The binder covers a mostly helical surface of the target, an HTH arsR-type domain-containing protein from Bacteria candidate phyla. Leucines and isoleucines sit there among asparagines, histidines and a few charged side chains. Facing them is a 91-residue minibinder that makes contact through its first two helices and a loop.

The target sequence: MKCTQKSDLESISNILTIVSQPNRLQIICLLNKGELCVCKITDALDLKQNLISHHLNLLKNIGLLNTRREGKNIFYSLDKATYKIFQKNIKNIFSL

The starting binder: GSSEEAIEMFKMMVRDVLNQFIFQGKLKKIKSKADVEAFVKEFEKELRKFYKNFKKFSDGENKKEDDKLFDKLLKLAMKILMKIFEKKAKQ

Computed backbone of the complex, before any changes:
Amino acid sequence: MKCTQKSDLESISNILTIVSQPNRLQIICLLNKGELCVCKITDALDLKQNLISHHLNLLKNIGLLNTRREGKNIFYSLDKATYKIFQKNIKNIFSL
Amino acid sequence: GSSEEAIEMFKMMVRDVLNQFIFQGKLKKIKSKADVEAFVKEFEKELRKFYKNFKKFSDGENKKEDDKLFDKLLKLAMKILMKIFEKKAKQ
């Protein structure tokens, strides 16, 4: 990625806009260690379940999260490919 | 109050659906009045999906009143979006 490539910067800018909300950062941080169901995320955070579900739905819709269904439970995890691309872009922009 | 909280949650949903659409490149497709109409229809459909998901996990006590308020706010938001993007399509 080059700093003069506007399309690369637009993509990272859009993701940053969406994830900058503190509750979404908390969710992403929790999922770094592996998949979790909504109930475990709710237990870990002092937030209403409907609000957590809203954040998870948005993050899934933009491709940052995947779901796996097991019975009645839905497990959320970070999408490996998207997360790697995001990390690479952040590393390049901030010289990490 | 309860009404103030519902309005703030609605505002968050509108903002989040808009940001999702920006990420998906859907605003770049708007070049004509017909594009604006299609966009607003798609936005309304997506916002209703977000509301359905949010409502599914709510405590559920004032569902009728919440649904009525959502419908009022939705109609207002769609009118505003139509006006905004019609102006942008002209420019």

All the structures and binding effects here come from computer prediction, and none is a laboratory measurement. Each design applies one or two swaps to the best design so far and is compared with it.

Q: What does N19V/F57I do to the starting binder?

A: Predicted affinity decreases sharply. Originally, binder N19 in helix 1 rests against target I18, and binder F57 in helix 2 lies across target Q49, N50 and S53. The variant cannot be placed reliably on the target. Both replacements branch close to the backbone, which can be awkward in a helix, but either could be responsible.

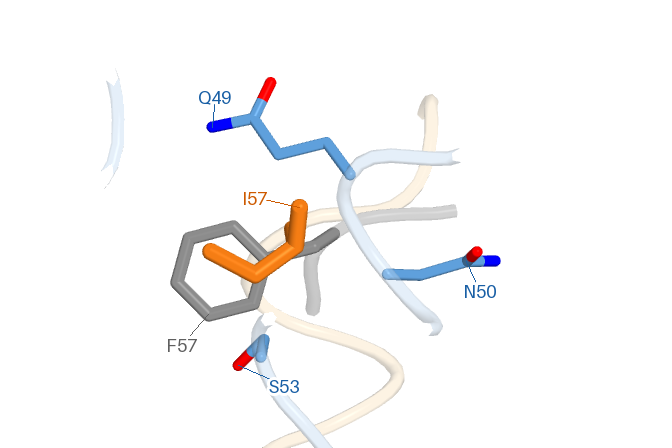
F57I beside target Q49, N50 and S53, with the old side chain gray, the new one orange and target residues blue. Only one of the repeated predictions is pictured each time, with dashes for its possible hydrogen bonds; a bond that most other predictions lack is treated as absent in the text.

Q: How does F23H fare?

A: It is expected to be a much weaker binder. The binder's F23, in helix 1, nestles against target N14, I15 and I62. With histidine, no convincing binding arrangement emerges. A smaller, more polar ring is probably a poor partner for those isoleucines.

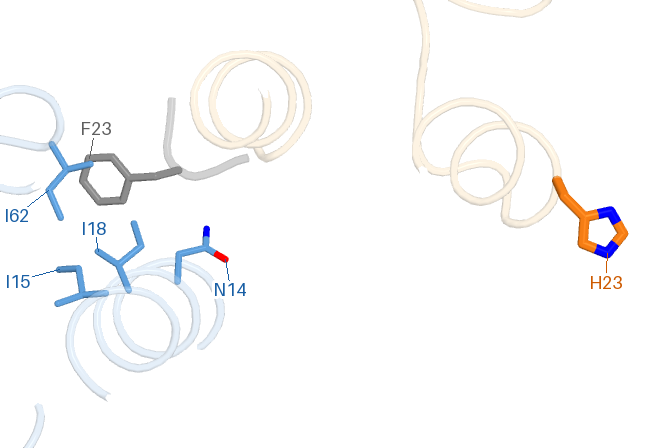
F23H, laid onto the earlier design's pose, with target N14, I15, I18 and I62.

Q: What about E46T/F54S, both in helix 2?

A: Predicted affinity decreases. Binder E46 only grazes target N61, and threonine makes no lasting contact. Serine at binder position 54 still meets target N50, with far less surface to offer than phenylalanine. Helix 1 contacts change too: binder M9 and M12 find new partners, while N19 leaves target I18 and Q20 loses its hydrogen bond to target N61.

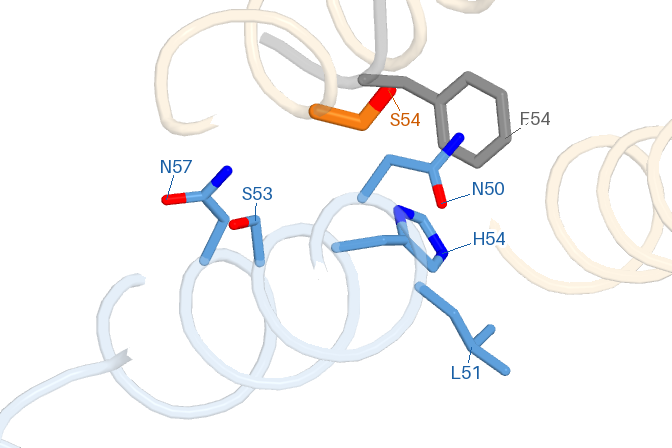
F54S with target N50, L51, S53, H54 and N57.

Q: Does M9F change anything?

A: Predicted affinity is essentially unchanged. Binder M9, early in helix 1, just brushes target L51, whereas phenylalanine leans on target H54. The new contact brings no clear benefit, so methionine stays.

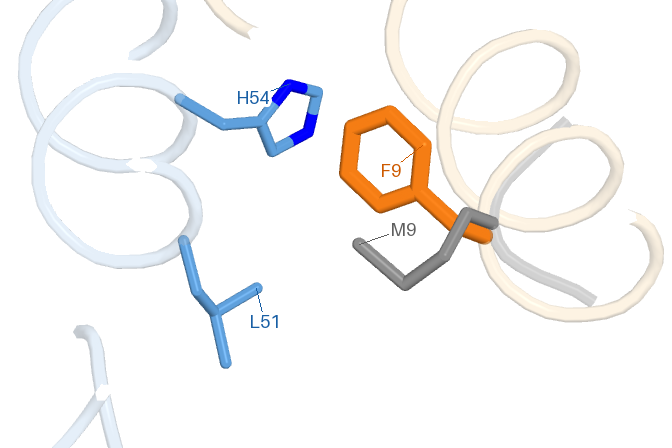
M9F near target L51 and H54.

Q: What happens with D16E/N53F?

A: Predicted affinity falls steeply. Binder D16, in helix 1, forms a salt bridge with target R24, hydrogen bonds to H54 and touches L58. Binder N53, in helix 2, hydrogen bonds to target S53 and lies against N57. The variant has no dependable placement. Glutamate keeps the charge but may overreach, or the bulky phenylalanine may not fit.

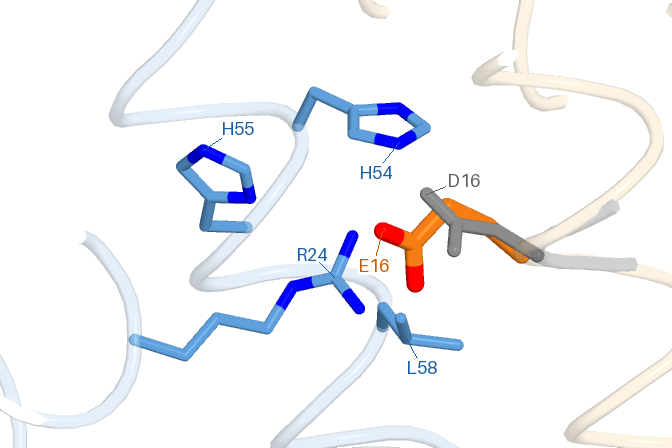
D16E, laid onto the earlier design's pose, with target R24, H54, H55 and L58.

Q: And F23Y/F57M?

A: A far weaker binder is expected. These swaps alter the ring against target N14, I15 and I62 and replace the one over Q49, N50 and S53 with a flexible chain. The resulting complex is too uncertain to read contacts from.

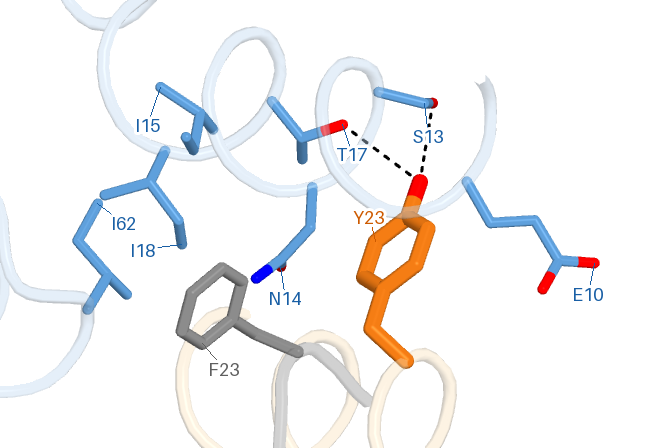
F23Y among target E10, S13, N14, I15, T17, I18 and I62.

Q: What does F23Y do by itself?

A: Predicted affinity again decreases sharply, with no trustworthy complex, so F57M is not needed to explain the previous result. Tyrosine adds only a hydroxyl to the binder's ring. Together with F23H, this suggests that the patch around target I15 and I62 is intolerant of polar atoms on that ring.

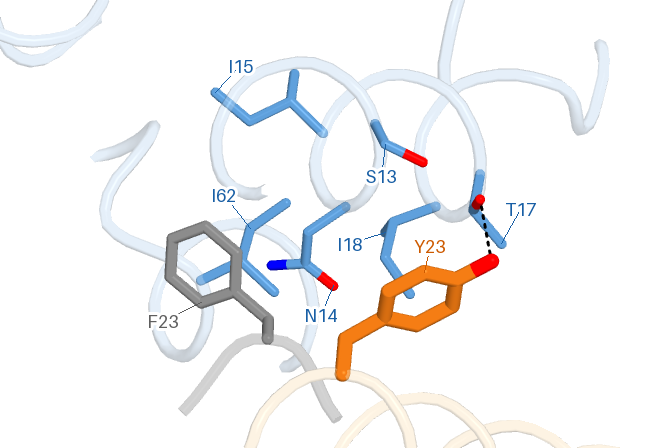
F23Y with target S13, N14, I15, T17, I18 and I62.

Q: Where does Q24W/E46K lead?

A: This design is expected to be a weaker binder. Binder Q24, in helix 1, skims target N61, while tryptophan hydrogen bonds to that residue's backbone and contacts I62. Binder position 46 remains marginal as lysine, and binder E5 gains a salt bridge with target K48. However, binder M13 leaves target H54, and binder Q20 and N53 lose their hydrogen bonds to target N61 and S53. Those losses may outweigh the gains.

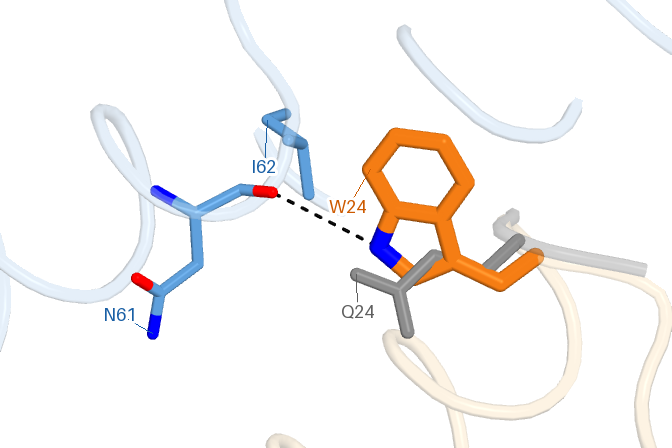
Q24W next to target N61 and I62.

Q: What is the effect of F57H?

A: Predicted affinity holds about level. Histidine covers target Q49, N50 and S53 as phenylalanine does, and adds a hydrogen bond to S53. Meanwhile, binder N53 loses its own bond to S53 and its contact with target N57, so the changes may cancel. The swap is not kept, but it suggests this position accepts polarity.

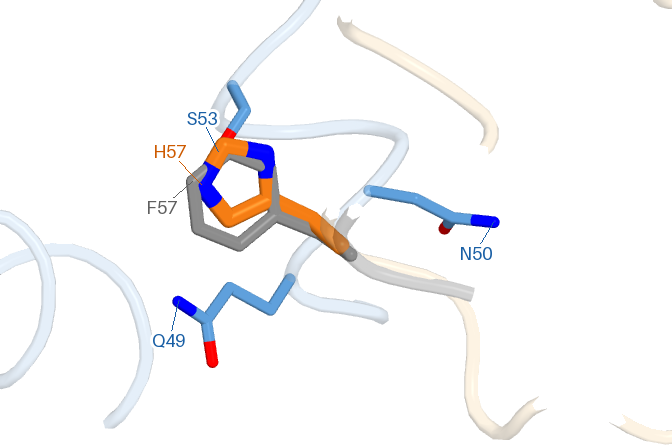
F57H against target Q49, N50 and S53.

Q: How does N19Q/F50Q turn out?

A: Predicted affinity drops a long way. Binder N19 normally touches target I18, and binder F50, in helix 2, sits on target H54 and L58. With both changed, the prediction finds no credible fit. Losing a hydrophobic ring beside L58 is a plausible cause, though the longer side chain at 19 could also matter.

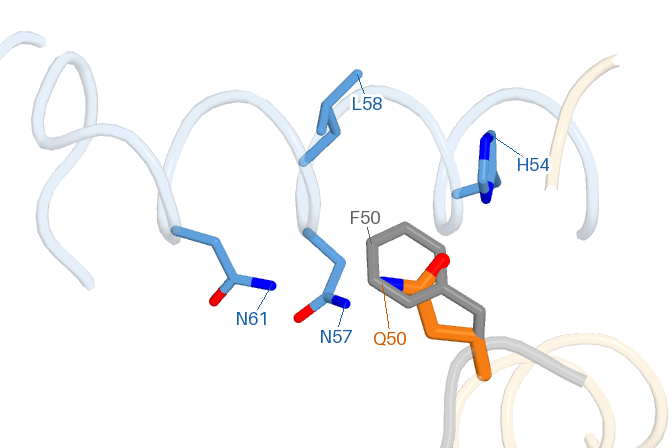
F50Q with target H54, N57, L58 and N61.

Q: What comes of I22A?

A: Predicted affinity increases. Binder I22, in helix 1, hardly reaches target N14. With alanine there, the binder's backbone hydrogen bonds to N14, perhaps because the smaller side chain allows a closer approach. This becomes the best design so far, and I22A carries forward.

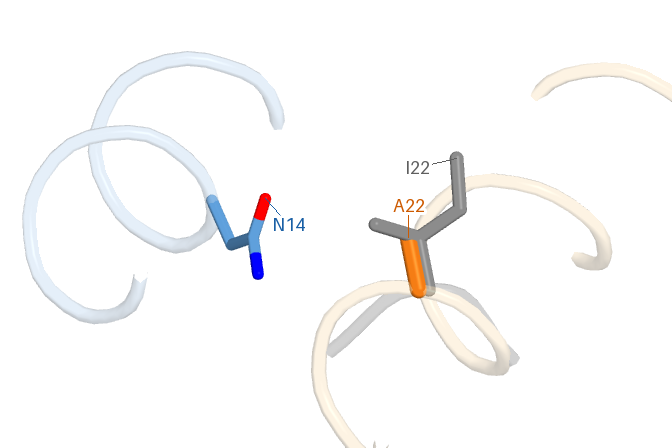
I22A beside target N14.

Q: What does M9Y/F54L do on that background?

A: The result is expected to be a weaker binder. Tyrosine at binder position 9 makes only glancing contact with target K48, N50 and L51. Leucine at 54 still meets target N50, but without a flat aromatic face. Binder M13 also comes away from target H54, and binder N53 loses a hydrogen bond to the backbone of target S53 and its contact with N57. The two swaps' effects cannot be separated.

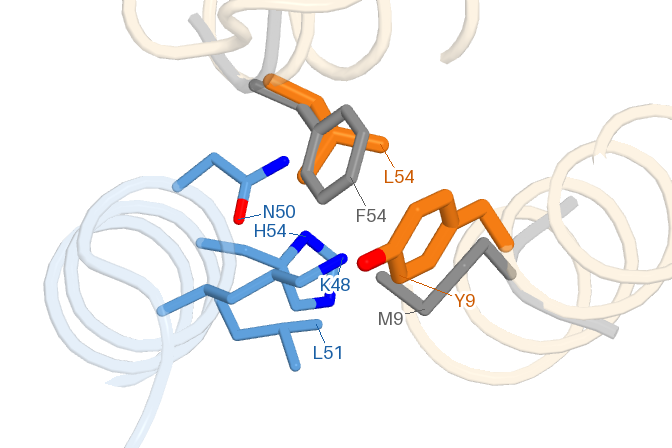
F54L and M9Y with target K48, N50, L51 and H54.

Q: How about Q20L/N53V?

A: Predicted affinity increases, and both swaps join I22A in the best design so far. Leucine at binder position 20, in helix 1, stays against target N61 but gives up glutamine's hydrogen bond there and its contact with I62. Valine at binder position 53 trades hydrogen bonds to target S53 for packing against S53 and N57. The contacts alone do not explain the gain. Perhaps those bonds barely repay the cost of shedding water, making nonpolar cover the better deal.

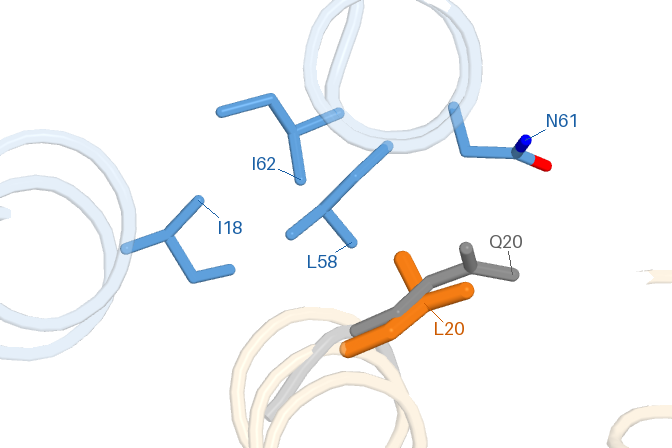
Q20L with target I18, L58, N61 and I62.

Q: What follows from K28Y, in the binder's loop?

A: Predicted affinity stays much the same. Binder K28 forms a salt bridge with target E10, and tyrosine makes no persistent contact. The bridge apparently contributes little, as is common for charge pairs exposed to water. Lysine is retained.

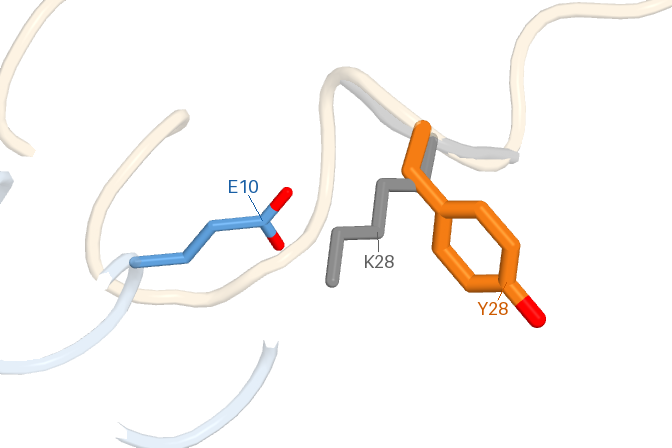
K28Y and target E10.

Q: What does N19G do?

A: Predicted affinity decreases. Binder N19 lies against target I18, which glycine can scarcely reach. The lost packing probably matters, and glycine may also loosen helix 1.

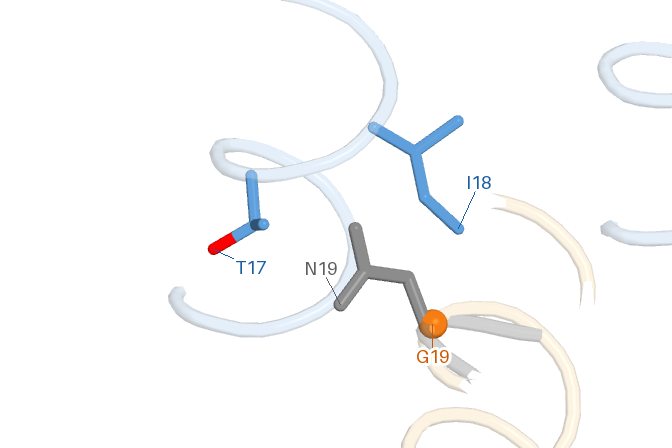
N19G near target T17 and I18.

Q: How does K28Q/F54G compare?

A: A weaker binder is expected. Glutamine drops the salt bridge to target E10, glycine leaves target N50 nearly uncovered, and binder S58 loses a hydrogen bond to N50. New contacts from binder E5 to target K48 and binder M9 to target H54 do not compensate. Since K28Y loses the same bridge harmlessly, F54G is the likelier cause.

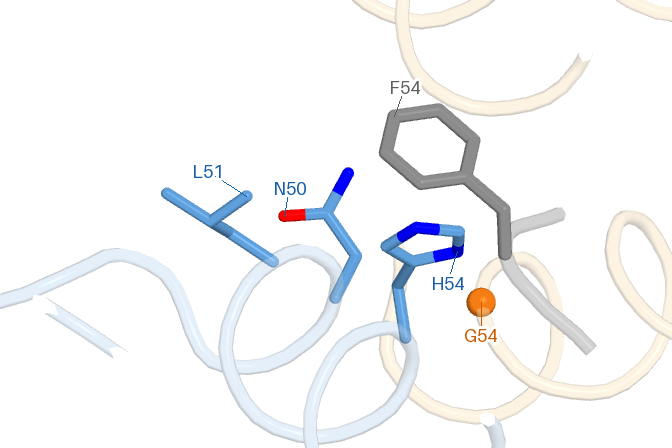
F54G with target N50, L51 and H54.

Q: What happens with F54Y/F57N?

A: This design is expected to be a stronger binder, and both swaps are kept. Tyrosine preserves the ring against target N50 and adds a hydrogen bond to it. Asparagine at binder position 57 still covers target Q49, N50 and S53, now hydrogen bonding to Q49 and S53 and, backbone to backbone, to N50. Binder M9 gains contact with target H54, while binder M12 leaves L51 and H54. This polar patch seems to suit polar partners, though neither swap can be credited alone.

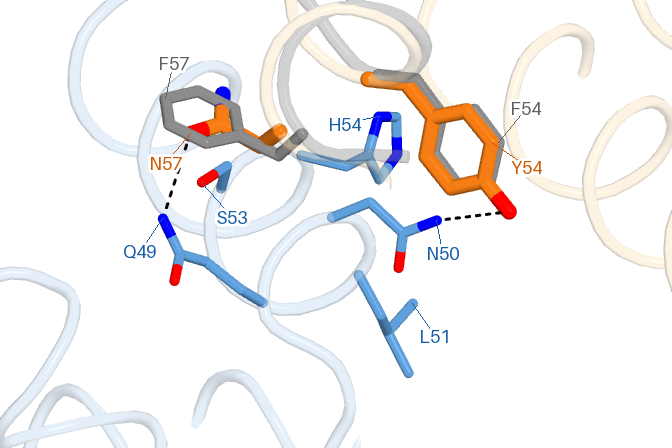
F57N and F54Y with target Q49, N50, L51, S53 and H54.

The best design overall carries Q20L/I22A/N53V/F54Y/F57N. Its interface is predicted with confidence, and it is expected to be a much stronger binder than the starting design.

The final sequence: GSSEEAIEMFKMMVRDVLNLFAFQGKLKKIKSKADVEAFVKEFEKELRKFYKVYKKNSDGENKKEDDKLFDKLLKLAMKILMKIFEKKAKQ

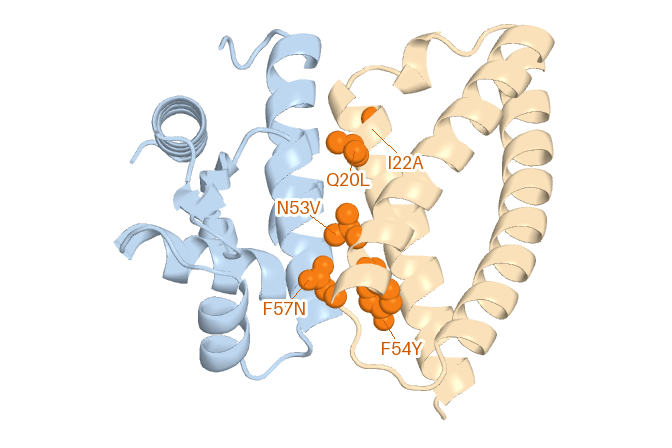
The final complex, with the target pale blue, the binder pale orange and side chains that differ from the start as orange spheres.

So what does this target want? The predictions favor a nonpolar ring, binder F23, against target I15 and I62, with a small residue at binder position 22 beside target N14. They favor keeping binder N19 on target I18, D16 at target R24 and H54, and F50 over target H54 and L58, although the last two are changed only in pairs. Nonpolar binder L20 and V53 do well together against target N61, S53 and N57. Around target Q49, N50 and S53, the preference is for packing combined with hydrogen bonding, supplied by binder Y54 and N57.

On the binder, the predictions argue against histidine or tyrosine at 23, glycine at 19 and probably loss of the ring at 54. Positions 9 and 28 look more forgiving, and an extra contact is no guarantee of higher predicted affinity.